The starting design is a 69-residue minibinder set against a DUF4367 domain-containing protein from Bacillaceae.

Target sequence: MKKIILAISILLLTACTNGNSALDKLKEDYPKTIKKEVEMLPENIQNEIAVPKRLPINVKNVSLDVQKNIGNDTINLTSINYRDGKGVIVEVTTYHQKNIEFSGEGQQLTTKLKDGTKVIIVRDDKDGSKIIRWKKDGLYHEIMLVKLTDIDQNYTIIDLVEIANSIYE

Starting binder sequence: VIIINSKEQQLKRVYFKLKKALDSAKESGASPEVIKLLESFIDILENKGYKEIDDELYKIMLFVALIYT

The binder's short opening strand pairs with the target's backbone from Asn99 to Ser103. Its first and third helices lie across the target's sheet, the first near Asp65, Gln67 and Glu91, the third near Arg123, Met144 and Val146. All structures and binding changes here come from computation, with nothing measured. Each round makes one swap in the best design so far, and only improvements are carried forward.

Round 1. Lys12, in the binder's first helix, has no lasting contact with the target. What does K12Q do?

Prediction: Binding is predicted to improve greatly, and the swap is kept. Gln12 rests against the target's Gln67, which also gains a hydrogen bond from binder Gln9, though some bonds elsewhere lapse. A shorter, neutral side chain may settle more easily here.

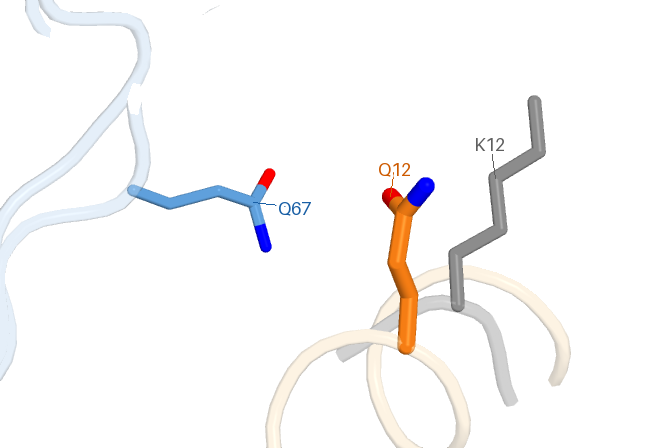
K12Q beside target Gln67, with the old side chain gray, the new one orange and target residues blue. Each close-up shows one of several predicted models, with close polar atoms joined by dashes; some don't hold up in repeat predictions, and the text doesn't count them.

Round 2. Leu66, in the binder's third helix, lies against the target's Asn81, Arg83 and Ile89. How does L66R fare?

Prediction: The variant is expected to be a far weaker binder. Arg66 forms salt bridges with the target's Asp65 and Glu91, but leaves Ile89 and sits close to Arg83. Charge repulsion and lost hydrophobic contact probably outweigh the new pairings.

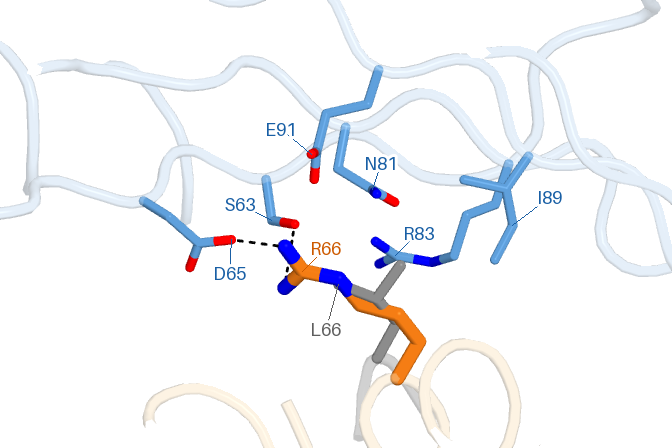
L66R among target Asp65, Asn81, Arg83, Ile89 and Glu91.

Round 3. Ser6, at the start of the binder's first helix, hydrogen-bonds to the target's Arg133. What follows from S6T?

Prediction: The two designs are about level by the score, so serine stays. Thr6 keeps the bond and touches target Val122, while a few contacts elsewhere fade. Either small hydroxyl side chain seems to serve.

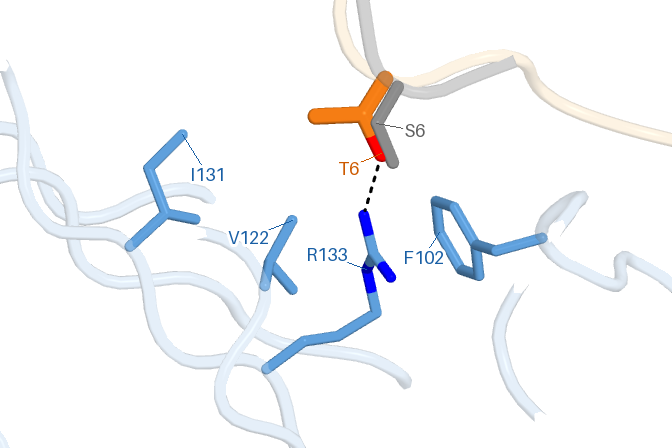
S6T near target Val122 and Arg133.

Round 4. Lys17, in the binder's first helix, forms salt bridges with the target's Asp65 and Glu91. What is the effect of K17L?

Prediction: This swap is predicted to impair binding. Leu17 only grazes Asp65, and the likely cost is leaving an acidic patch without its positive partner.

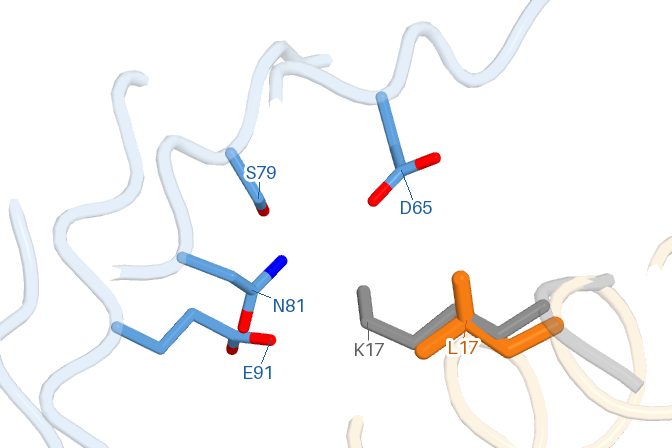
K17L facing target Asp65 and Glu91.

Round 5. Ile2, in the binder's strand, makes backbone hydrogen bonds with the target's Asn99 and Glu101. Does I2L matter?

Prediction: Predicted binding is essentially unchanged, and isoleucine remains. Leu2 preserves the pairing and adds contact with target Ile100. Backbone bonds are plausibly indifferent to so similar a side chain.

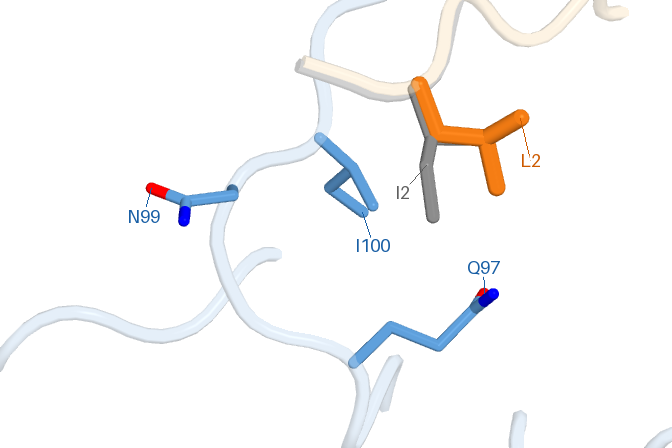
I2L alongside target Asn99 and Ile100.

Round 6. Asn5, at the end of the binder's strand, just brushes the target's Ser103. What happens with N5I?

Prediction: The design is predicted to bind much more weakly. The pose shifts: Ile5 lies against target Ile100 and Phe102 and pairs with Glu101 and Ser103, as binder Ile4 originally did, while Ile2 loses its backbone bonds. The added hydrophobic residue appears to pull the strand out of register.

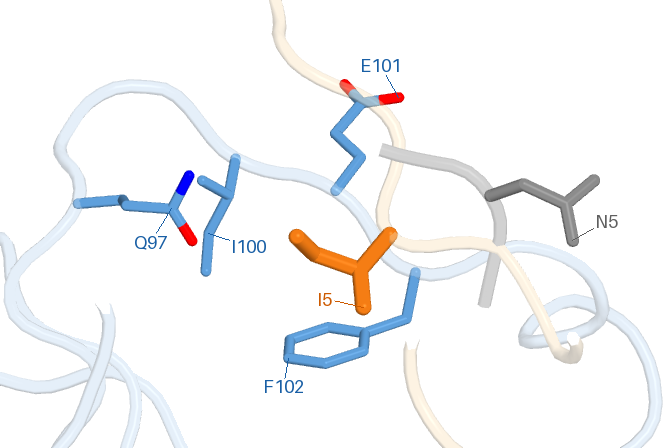
N5I near target Ile100, Glu101 and Phe102, with the old binder laid onto the new pose.

Round 7. Phe63, in the binder's third helix, covers the target's Gly87 to Ile89 and Val146 to Leu148. Where does F63N lead?

Prediction: It is expected to give a stronger binder, and Asn63 is carried forward. Asparagine touches only Leu148, but binder Ser6 gains a backbone bond to target Ser103, and binder Gln9 bonds to target Tyr95. Removing the bulky ring may let the whole binder seat differently.

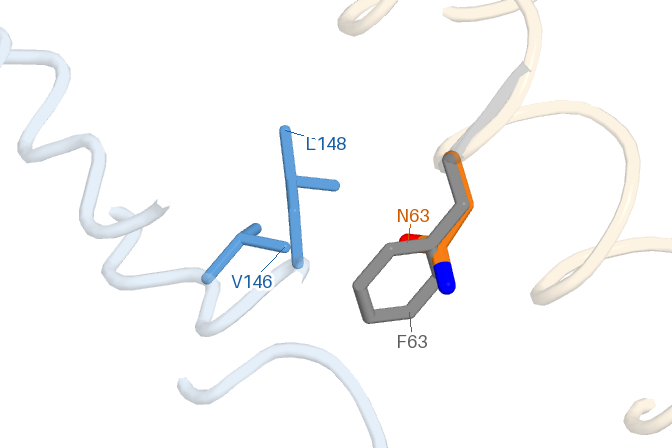
F63N by target Val146 and Leu148, with the old binder superimposed on the new pose.

Round 8. Tyr58, in the binder's third helix, leans on the target's Arg123. How does Y58L compare?

Prediction: It is inferior by the score. Leu58 finds no regular partner, and binder Ser6 loses its bond to target Arg133. An aromatic ring can lie along an arginine, which the shorter leucine apparently cannot reach.

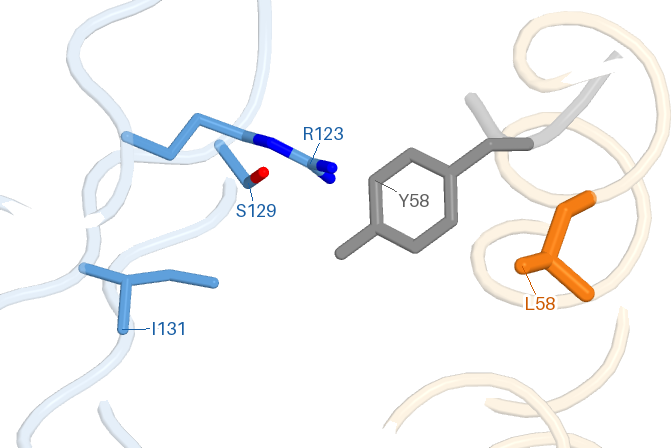
Y58L near target Arg123.

Round 9. Leu62, also in the binder's third helix, sits against the target's Met144. What comes of L62E?

Prediction: Binding is predicted to be severely impaired. Glu62 hydrogen-bonds to target Ser129 but gives up Met144. One bond probably cannot repay placing a charge against a hydrophobic patch.

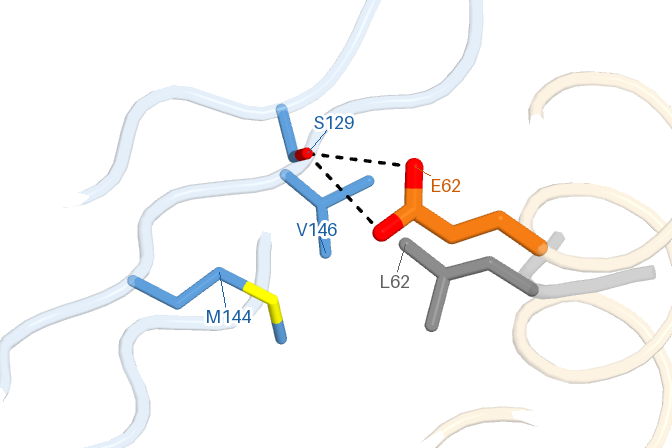
L62E with target Ser129, Met144 and Val146.

Round 10. Phe16, in the binder's first helix, rests on the target's Gln67. What does F16L bring?

Prediction: A much weaker binder is expected. Leu16 has no persistent target contact, and nearby binder Arg13 loses touch with target Leu77 and Ser79. The broad ring may be needed to support this part of the helix on the sheet.

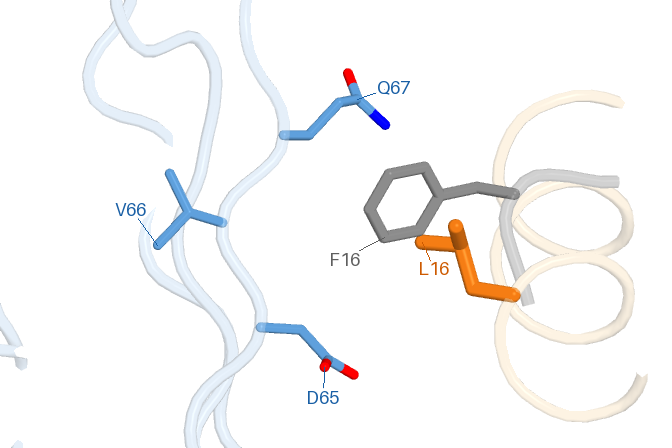
F16L opposite target Asp65, Val66 and Gln67.

Round 11. Arg13, in the binder's first helix, touches the target's Leu77, hydrogen-bonds to Ser79 and Thr93, and forms salt bridges with Glu91 and Glu142. What about R13Q?

Prediction: The score hardly moves, and arginine stays. Gln13 trades that network for a hydrogen bond to target Gln67. Perhaps the salt bridges only just repay the cost of taking those charges out of water.

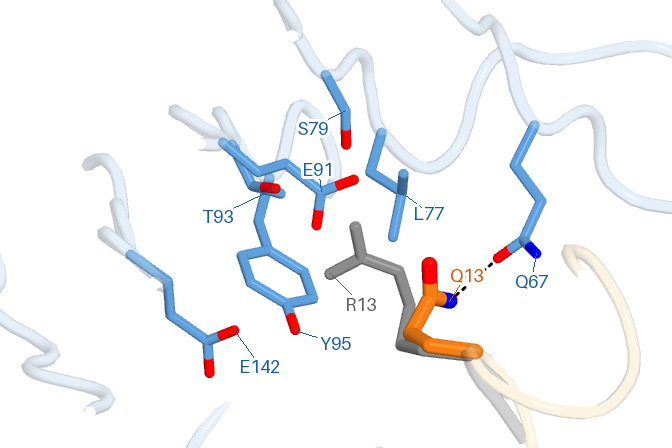
R13Q amid target Gln67, Ser79, Glu91, Thr93 and Glu142.

Round 12. Ile3, in the binder's strand, lightly touches the target's Glu101 and Ser103. How does I3K turn out?

Prediction: The variant is predicted to bind more weakly. Lys3 merely skims Glu101 and forms no salt bridge. Local contacts explain little here, although isoleucine's preference for strands could matter.

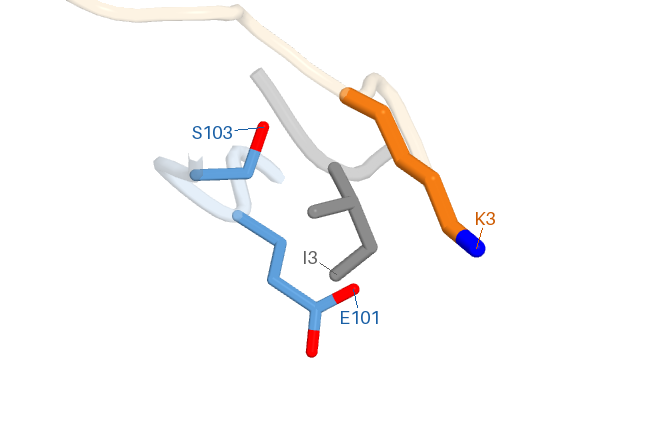
I3K next to target Glu101 and Ser103.

Round 13. Ile67, late in the binder's third helix, makes glancing contact with the target's Leu148. What does I67K change?

Prediction: Expected binding stays about the same, so the swap is not adopted. Lys67 is just as loosely engaged, suggesting a position exposed enough to accept a charge.

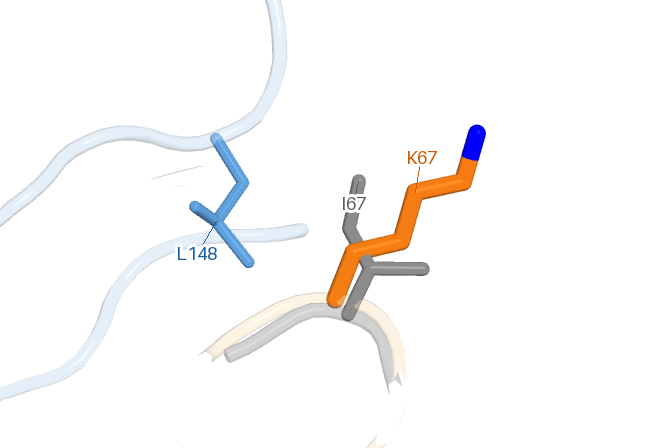
I67K near target Leu148.

Round 14. Lys59, in the binder's third helix, contacts the target's Asp125 and forms a salt bridge with Asp127. What results from K59Q?

Prediction: The design is predicted to bind more tightly and becomes the best design so far. Gln59 nestles against target Gly128 and Ser129, hydrogen-bonding to the serine's backbone and side chain. This close polar fit may be worth more than a flexible lysine's salt bridge.

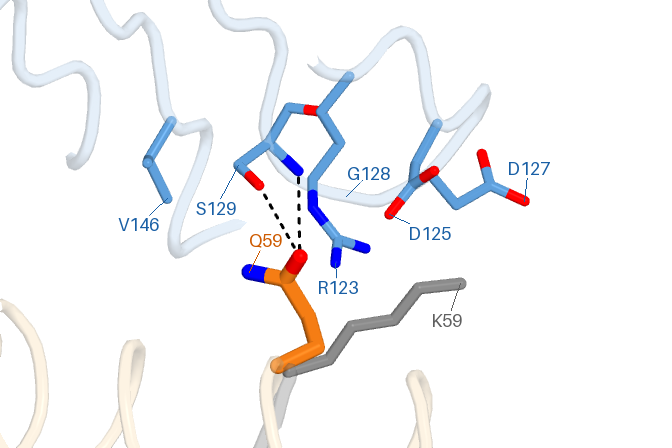
K59Q with target Asp125, Asp127, Gly128 and Ser129.

Round 15. Binder Ser6 now pairs with the target's Ser103 backbone, touches Glu105 and bonds to Arg133. How does S6R do?

Prediction: By the score, it is inferior. Arg6 keeps the backbone pairing and reaches target Val122, but the Arg133 bond goes, and binder Gln10 loses target Arg123 and Ile131. Since threonine is tolerated, bulk or positive charge near Arg133 is the likely trouble.

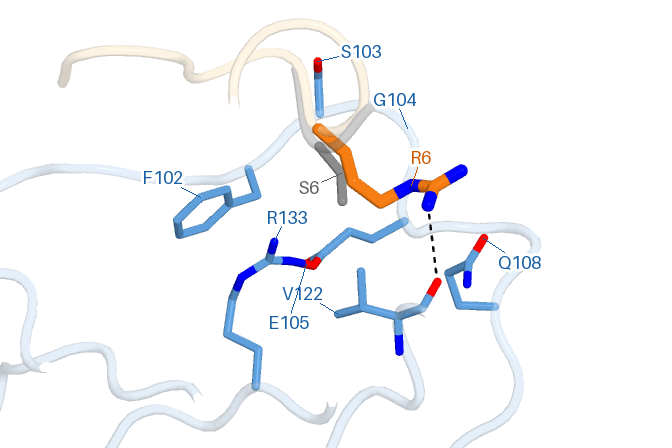
S6R among target Ser103, Glu105, Val122 and Arg133.

Round 16. Binder Leu62 still lies against the target's Met144. What is the outcome of L62Q?

Prediction: The swap is predicted to impair binding and is not kept. Gln62 maintains the Met144 contact, but presumably its polar amide suits that surface poorly. The loss is smaller than with glutamate, consistent with charge adding a further penalty.

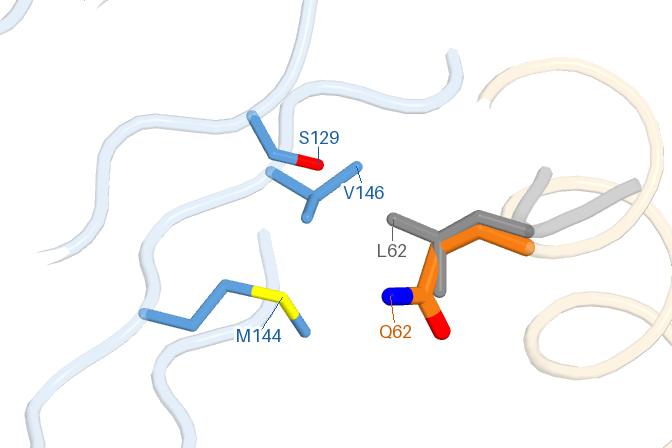
L62Q against target Met144, with Ser129 and Val146 nearby.

The best design overall combines K12Q, F63N and K59Q. It is far superior to the start by the score, and its interface is predicted with confidence.

Final binder sequence: VIIINSKEQQLQRVYFKLKKALDSAKESGASPEVIKLLESFIDILENKGYKEIDDELYQIMLNVALIYT

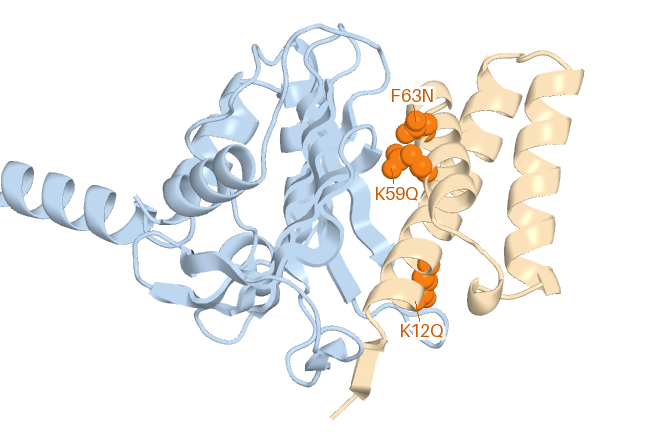
The final complex, with the target pale blue, the binder pale orange and the changed side chains as orange spheres.

For this target, the predictions favor a binder strand paired in register with target Asn99 to Ser103, with binder Ile4 against the target's Ile100 and Phe102, and Ile3 and Asn5 left in place. In the first helix, they favor a small hydroxyl at position 6 for target Arg133, an aromatic ring at 16 for Gln67, and a positive charge at 17 for the acidic patch around Glu91. Glutamine is preferred to lysine at 12, although it is not among the final model's main contacts.

In the third helix, they favor an aromatic at position 58 for target Arg123, glutamine at 59 for Ser129, leucine at 62 for Met144 and at 66 for Ile89, and the smaller asparagine over phenylalanine at 63. Binder positions 2, 13 and 67 tolerate the alternatives tried. The predictions argue against arginine near the target's Arg83 or Arg133, polar or charged groups against its Met144, and shrinking the binder's rings at 16 and 58 to leucine.